Designing a nanobody against a Rhodococcus MmcQ/YjbR family protein

The target is an MmcQ/YjbR family DNA-binding protein from Rhodococcus.

Target sequence: MSSPIDDLLHHCRSLGLTADVGTMFRSPALRCEGKVFAFVGHNDTLIVKLPHDRIAELDADGLGHQVTMGERTMREWAEVPAGPAPELWNDLTVEAYRFVSSLVS

Starting nanobody, numbered sequentially along the chain: QVQLQESGGGLVQAGGSLRLTCALSERTDSLRALGWFRQPPGKEREFVASLFWKSSSTHYTDSVKGRFTISRDNAENTLYLQMNSLKTEDTAVYYCAASERFTTRRLSPYAYWGQGTQVTVSS

This is the structural model for those sequences.
């Protein structure tokens, strides 16, 4: 069985996106030009880097919420539980790639 | 682009049933969510029900849970709303909508809308 991160990598590459695998918090993570934009965290949740306003939209739909680490708010990181629609993770991972890619160009 | 057309509205007595149909003009792999919204007289358009296009995950506003069922037919590009145990408060223009983004109850991500069909529930 392929890992969730491998599936997301293959999805990105099928669209012609240039992503590779690195490490974030001892977990495999997807990177764009050395910057992490997505990884799968504990309890089968996708962690993706997105604009703050986009995270608020996901929260309003009940699809995800802003990541916090202790008392620190991670303004541009969303936590998205696994759901019955695997395309959700694919779509958000591509959104995260494009967001992070725009920051490094 | 994709066009949506509702049918099946009408006048029905309280306690009755209606089935709304929404025809989509073309098959599109870009759609992520389909939904039903309604606009009661003198009020703003409100969420009724939605589903994710490929997974059949469904979401309902509280006032219709157990009475309304959203469903679809992939082969015919058709969305349905089965409305049972209708109440006078269900009187509204009903709209179907489609989004190319995953969303549930928020209106703004739904970019494609039908013209609406009137449902009137009399006591």
């Amino acid at each position: 069985m392929s890992s969730p991160i491998d599936d997301l990598l293959h999805h990105c590459r099928s669209l012609g996106l240039t992503a590779d695998v690195g490490t974030m918090f001892r977990s495999p993570a997807l990177r764009c030009e050395g910057k992490v934009f997505a990884f799968v965290g504990h309890n089968d949740t996708l962690i993706v880097k997105l604009p703050h306003d986009r995270i608020a939209e996901l929260d309003a739909d009940g699809l995800g919420h802003q990541v916090t680490m202790g008392e620190r708010t991670m303004r541009e990181w969303a936590e998205v539980p696994a759901g019955p629609a695997p395309e959700l993770w694919n779509d958000l991972t591509v959104e995260a790639y494009r967001f992070v890619s725009s920051l490094v160009s | 682009q994709v066009q949506l057309q509702e049918s099946g509205g009408g006048l029905v007595q309280a306690g009755g049933s209606l089935r709304l149909t929404c025809a989509l003009s073309e098959r599109t792999d870009s759609l992520r969510a389909l939904g039903w919204f309604r606009q009661p007289p003198g009020k703003e358009r409100e969420f009724v029900a939605s589903l994710f296009w490929k997974s059949s995950s469904t979401h309902y506003t509280d006032s219709v849970k157990g009475r309304f069922t959203i469903s679809r037919d992939n082969a015919e590009n058709t969305l349905y709303l089965q409305m049972n145990s209708l109440k006078t408060e269900d009187t509204a223009v009903y709209y179907c909508a489609a989004s190319e983004r995953f969303t549930t109850r928020r209106l703004s991500p739904y970019a494609y809308w039908g013209q609406g069909t009137q449902v009137t529930v009399s006591s």

All structures and binding effects here are computed rather than measured, and they could be mistaken.

The first round tests F52Y/T104S/R106L, which is predicted to bind about as strongly as the starting design, our baseline. In the binder's CDR3 loop, Leu106 still rests against the target's Glu57 and Ala60 but cannot make arginine's salt bridge to Asp61, while Ser104 keeps most of threonine's hydrogen bonding to that aspartate. In CDR2, the new Tyr52 lies against target Pro84 instead of Leu63. With no net gain, the baseline stays.

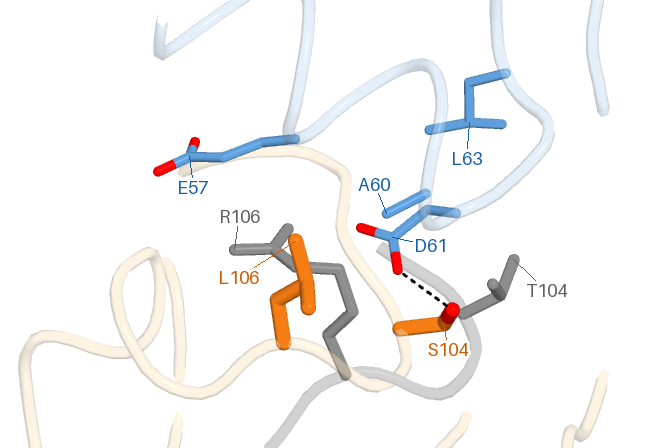
R106L and T104S near target Glu57, Ala60 and Asp61, with old side chains gray, new ones orange and target residues blue. Here and below, any dashes link polar atoms that lie close in one sampled model; the text goes by what most predictions agree on, which may be fewer bonds.

The S57R/R101Y/R106P variant, modelled with the target, appears to be a far weaker binder and is set aside. It has no reliable pose, so we reason from the old contacts. Binder Ser57 touched target Pro84, while Arg101 and Arg106 formed salt bridges with target Glu57 and Asp61, respectively. Removing both charges beside an acidic helix is plausibly costly, and proline may also distort CDR3.

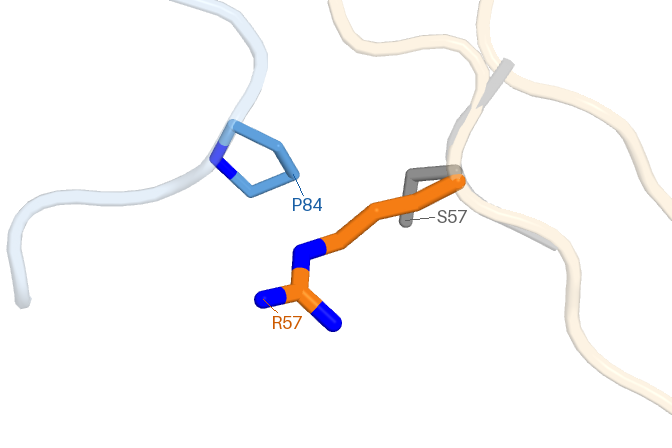
S57R beside target Pro84, overlaid on the earlier pose.

Against the baseline, F102Y/T103N/T104R ranks far lower for predicted binding and is dropped. No dependable pose emerges. Binder Phe102 had nestled among target Ala85, Glu87, Leu88 and Asp91, and both threonines hydrogen-bonded to target Asp61. An added hydroxyl may suit that partly greasy site poorly, though any of these mutations could be responsible.

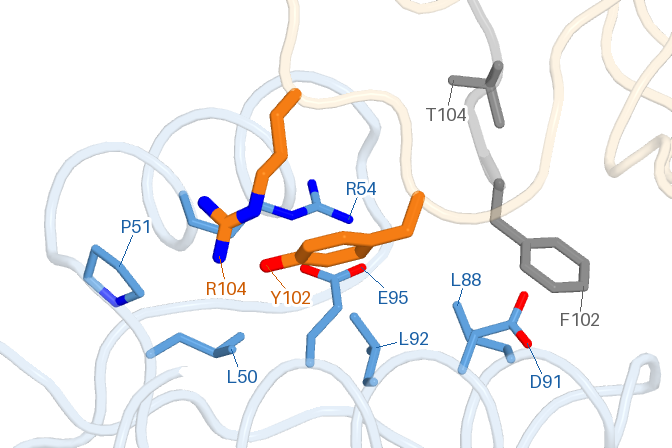
F102Y and T104R overlaid on the earlier pose, with target residues including Arg54, Leu88 and Asp91.

If the binder takes on R101Y/T104S/R106L, its predicted engagement with the target is impaired, so the baseline holds. The pose is uncertain. T104S and R106L were tolerated in the first round, which casts suspicion on R101Y and the loss of its salt bridge to target Glu57. That earlier variant also carried F52Y, however, so the comparison is imperfect.

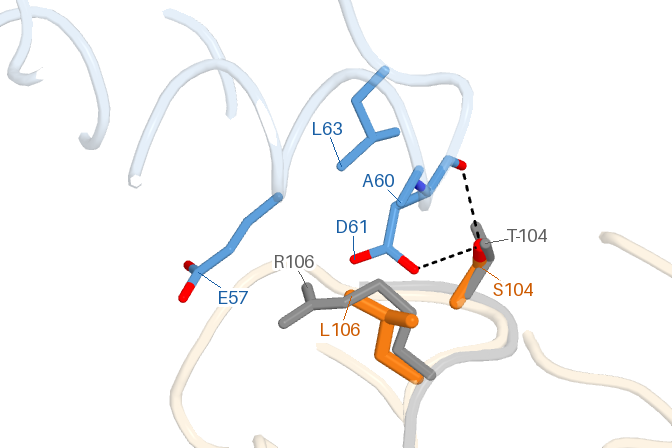
R106L and T104S with target Glu57, Ala60, Asp61 and Leu63.

Next comes F52Y/R106K/P109R, which is predicted to bind more strongly and becomes the baseline. Binder Lys106 pairs with target Asp53, where arginine had paired with Asp61. Binder Pro109 had no steady contact, but Arg109 forms a salt bridge with target Glu57, despite the like charge of target Arg54 nearby. Binder Tyr52 adds target Pro84 to its Leu63 contact, and binder Lys54 now pairs with target Glu87. Broader charge pairing probably outweighs some lost hydrogen bonding to target Asp61.

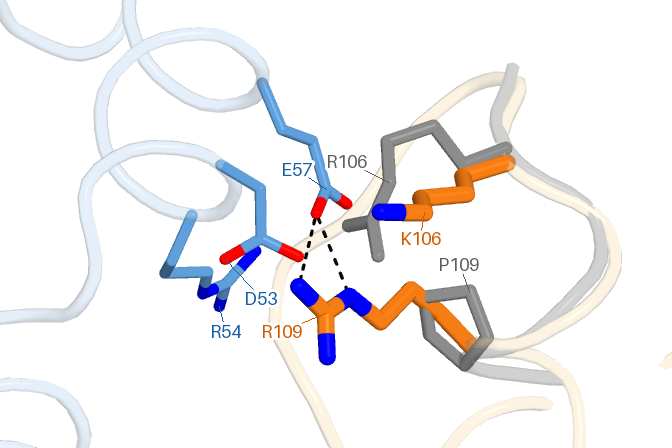
R106K and P109R near target Asp53, Arg54 and Glu57, with the old binder overlaid on the new pose.

Modelled in complex, R32G/T104D looks like a far weaker binder, cannot be placed with confidence and is discarded. Glycine removes the CDR1 arginine that lay against target Glu87 and formed a salt bridge with Asp91. Aspartate puts a negative charge where binder Thr104 hydrogen-bonded to target Asp61, inviting repulsion. Either could explain the drop.

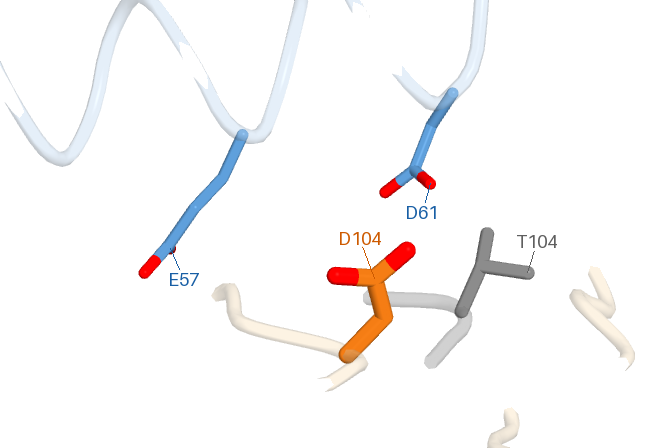
T104D beside target Glu57 and Asp61.

Compared with the baseline, K54Y/S57R/T104S ranks higher for predicted binding, and all three mutations are kept. Binder Tyr54 trades lysine's salt bridge with target Glu87 for packing against it. Binder Ser57 only grazed target Pro84, whereas the longer Arg57 packs there and hydrogen-bonds to the backbone of target Gly62. Binder Ser104 keeps its hydrogen bonds to target Asp61, and Tyr52 gains one. A closer CDR2 fit may be the reason, and arginine at 57 is evidently acceptable in this setting.

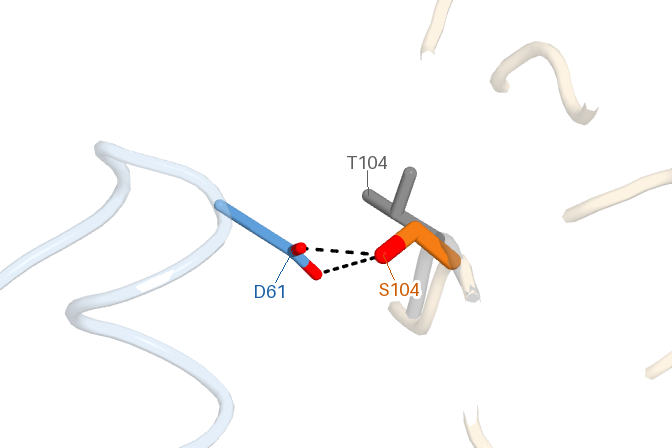
T104S beside target Asp61.

With S56G/R101K, engagement is expected to be enhanced, and this variant becomes the baseline. Binder position 56 has no steady contact before or after. Binder Arg101 had come to pair with target Glu95 while sitting near the positive Arg54, and lysine scarcely reaches either. Eased repulsion may help, as may a new contact between binder Phe102 and target Leu63, but neither is established.

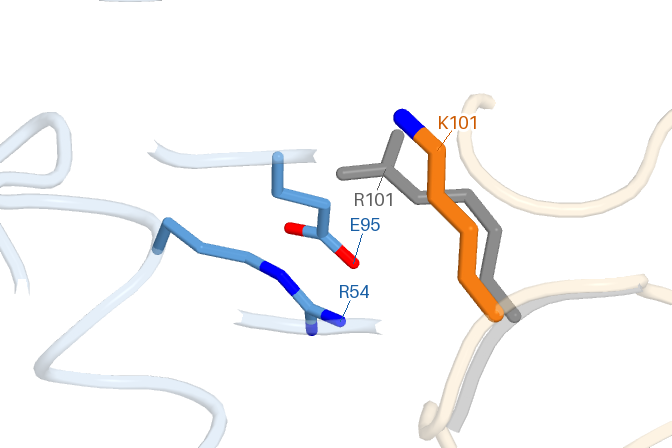
R101K with target Arg54 and Glu95.

The following round tests R32Q/Y52W/Y54R, which is predicted to bind far less strongly and is not kept. No trustworthy pose is found. Glutamine lacks the charge that paired binder Arg32 with target Asp91, and tryptophan lacks the hydroxyl with which Tyr52 could bond to target Asp61. Arginine replaces the binder's Tyr54 ring, which by now lies along the target loop of Pro84, Ala85 and Pro86.

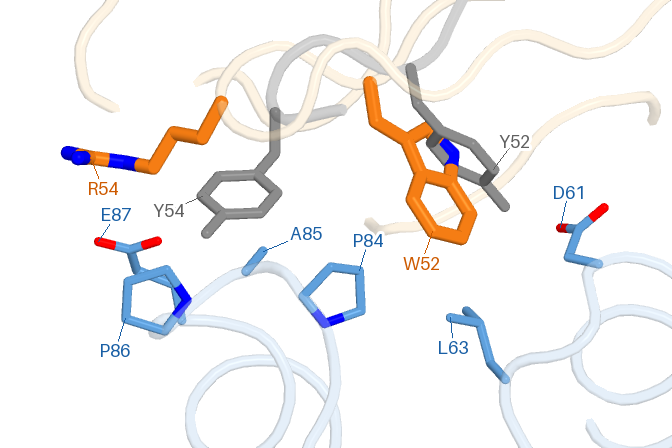
Y52W and Y54R with target Asp61, Leu63 and the stretch from Pro84 to Glu87.

In the model, Y52D/Y54R/S104D seems a far weaker binder, with no settled pose, and the baseline stands. Binder Tyr52 and Ser104 both hydrogen-bonded to target Asp61, so the mutations would flank that carboxylate with negative charges. Repulsion is a natural inference, compounded perhaps by losing the binder's Tyr54 ring.

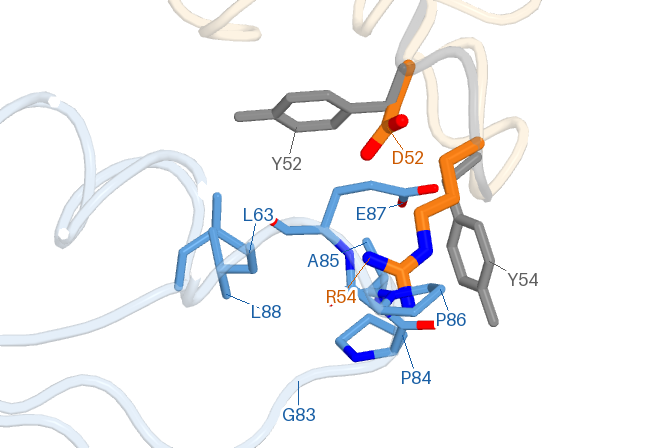
Y54R and Y52D overlaid on the earlier pose, near target Leu63, Pro84 and Glu87.

Set against the baseline, R32H/Y52F ranks far lower for predicted binding and is rejected. Its placement is unresolved. Histidine is shorter than arginine and mostly neutral, making it a poor partner for target Asp91, and phenylalanine cannot hydrogen-bond to target Asp61. Because the starting binder managed with Phe52, losing Arg32 is the likelier cause, although the interface has changed since then.

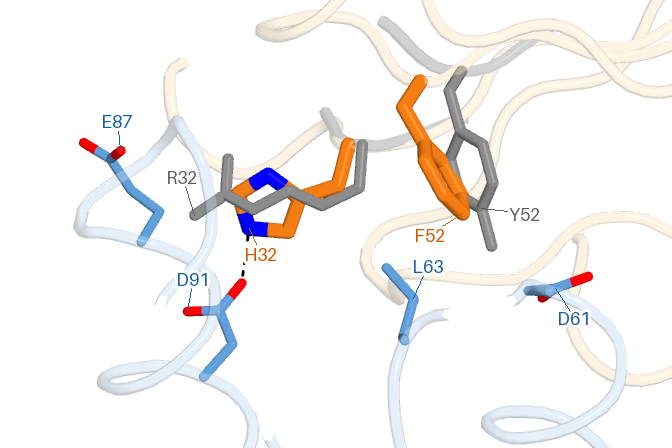
R32H and Y52F with target Asp61, Leu63, Glu87 and Asp91.

If the binder takes on Y54R/T103R, engagement is expected to be severely impaired, so neither is adopted. The model finds no convincing pose. Binder Tyr54 packed along the target's proline-rich loop, and Thr103 now hydrogen-bonded to target Glu57. Arginine might seem a good match for an acidic surface, but it may be too long to fit where threonine sat.

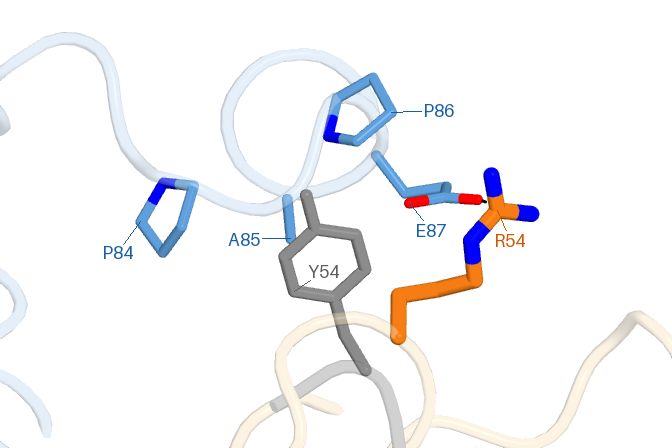
Y54R beside target Pro84, Ala85, Pro86 and Glu87.

Y52W/S104L/R109K is assessed next; it is predicted to bind far less strongly and is passed over. Binder Trp52 touches target Leu63 and gives up tyrosine's hydrogen bond to Asp61. Binder Leu104 keeps a backbone hydrogen bond to that aspartate but presses a nonpolar side chain against it. Binder Lys109 pairs with target Glu57 alone, whereas arginine also reached Asp53. Binder Lys106 loses target Asp53 too, and Arg57 loses its bond to the Asp61 backbone, suggesting that these polar contacts support one another.

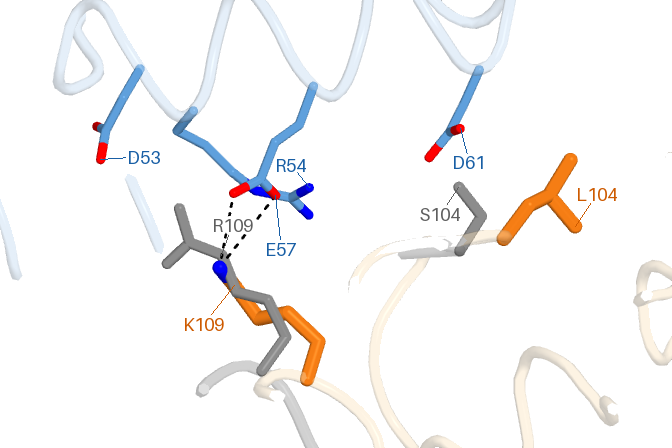
R109K and S104L with target Asp53, Arg54, Glu57 and Asp61.

Modelled with the target, Y54V/S104D appears a far weaker binder and is dropped, leaving no clear pose to inspect. Valine is probably too small to cover the target's Pro84 to Pro86 stretch as tyrosine did. Aspartate again replaces a hydrogen-bonding partner of target Asp61 with a like charge, although it is never tested alone.

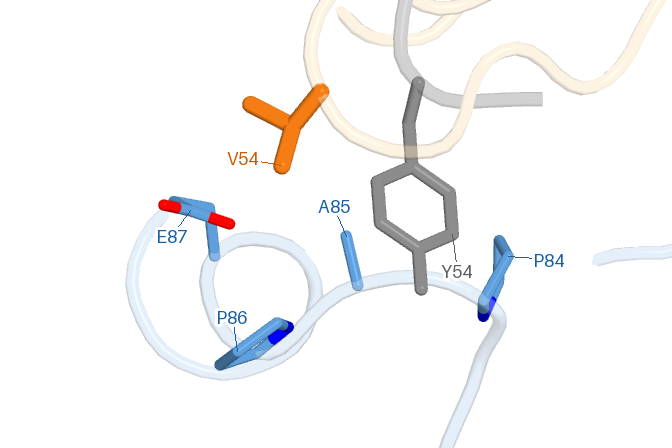
Y54V next to target Pro84, Ala85, Pro86 and Glu87.

Relative to the baseline, K101P/K106Y/R109N ranks far lower for predicted binding and is not carried forward. The pose is again unreliable. Binder Lys101 made little contact, but Lys106 and Arg109 each formed salt bridges with target Asp53 and Glu57. Neutral replacements cannot supply that pairing, and proline may reshape the loop.

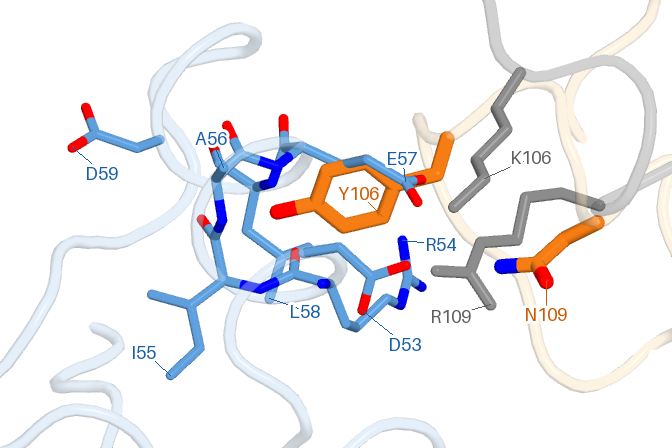
K106Y and R109N overlaid on the earlier pose, near target Asp53, Arg54 and Glu57.

With T28S/W53A, engagement is predicted to be enhanced, making this the new baseline. Neither binder position, 28 in CDR1 or 53 in CDR2, touches the target steadily before or after mutation. The contacts do not explain the gain.

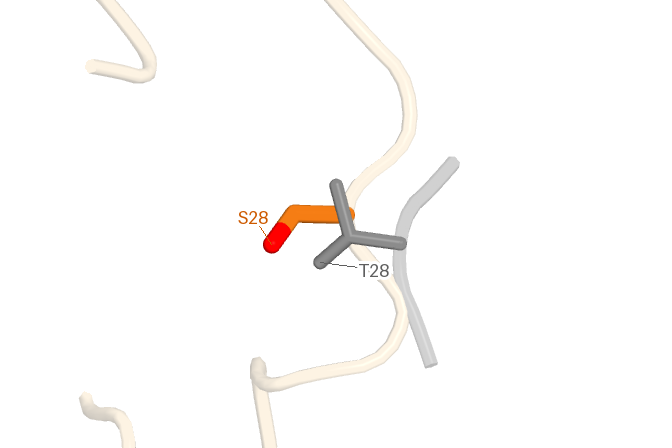
T28S, with no target residue close enough to be drawn.

The R57L/S104R/K106I variant is predicted to bind far less strongly, and the baseline remains. Binder Arg104 does gain a salt bridge with target Asp61, plus hydrogen bonds to the Ala60 and Asp61 backbone. But Leu57 loses arginine's bond to the target backbone, and Ile106 gives up lysine's salt bridges with target Asp53 and Glu57. The pose shifts, detaching binder Tyr52 from target Asp61 and Thr103 from Glu57. The local gain apparently cannot repay these wider losses.

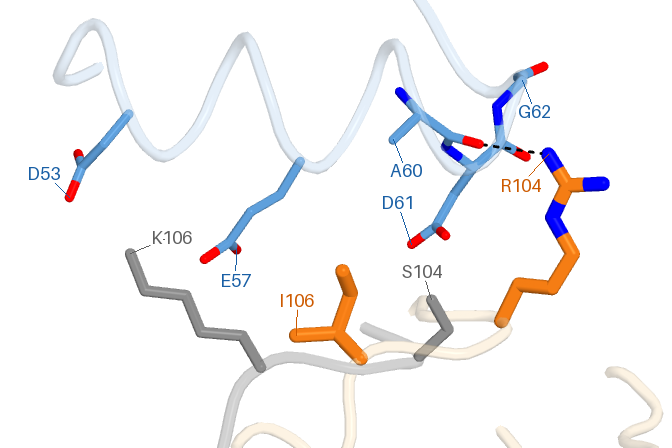
S104R and K106I with target Asp53, Glu57, Ala60, Asp61 and Gly62.

The best design overall carries T28S/F52Y/W53A/K54Y/S56G/S57R/R101K/T104S/R106K/P109R. It is predicted to bind far better than the starting nanobody, and its interface is modelled with confidence.

Final sequence: QVQLQESGGGLVQAGGSLRLTCALSERSDSLRALGWFRQPPGKEREFVASLYAYSGRTHYTDSVKGRFTISRDNAENTLYLQMNSLKTEDTAVYYCAASEKFTSRKLSRYAYWGQGTQVTVSS

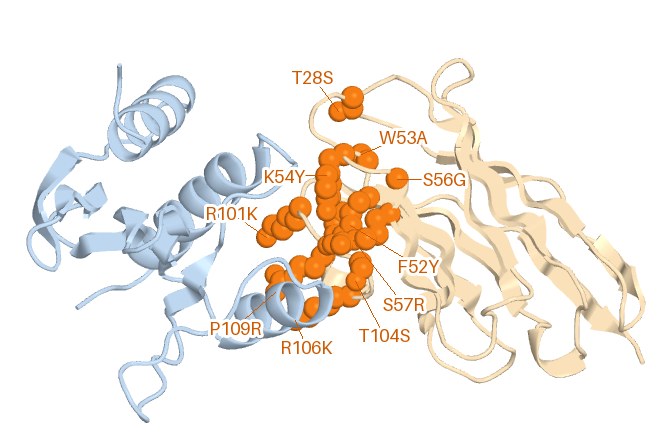
The final complex, with the target pale blue, the binder pale orange and side chains that differ from the start as orange spheres.

The predictions favor a binder that meets this target's acidic helices with well-placed positive charges: Lys106 and Arg109 against target Asp53 and Glu57, and Arg32 against target Asp91. They favor hydrogen-bond donors nearby, with binder Tyr52 and Ser104 engaging target Asp61, Arg57 reaching its backbone and Thr103 meeting target Glu57. Aromatic rings cover the less polar surface, binder Phe102 against target Leu63, Ala85 and Leu88, and Tyr54 against target Pro84 and Ala85.

The predictions disfavor aspartate at binder positions 52 or 104, replacing Arg32, removing the charges at 106 and 109 together, and exchanging Tyr54 for arginine or valine. Extra arginine is no general remedy either, since variants carrying it at 103 or 104 fare poorly. Because every round combines mutations, these preferences are inferences from groups of changes.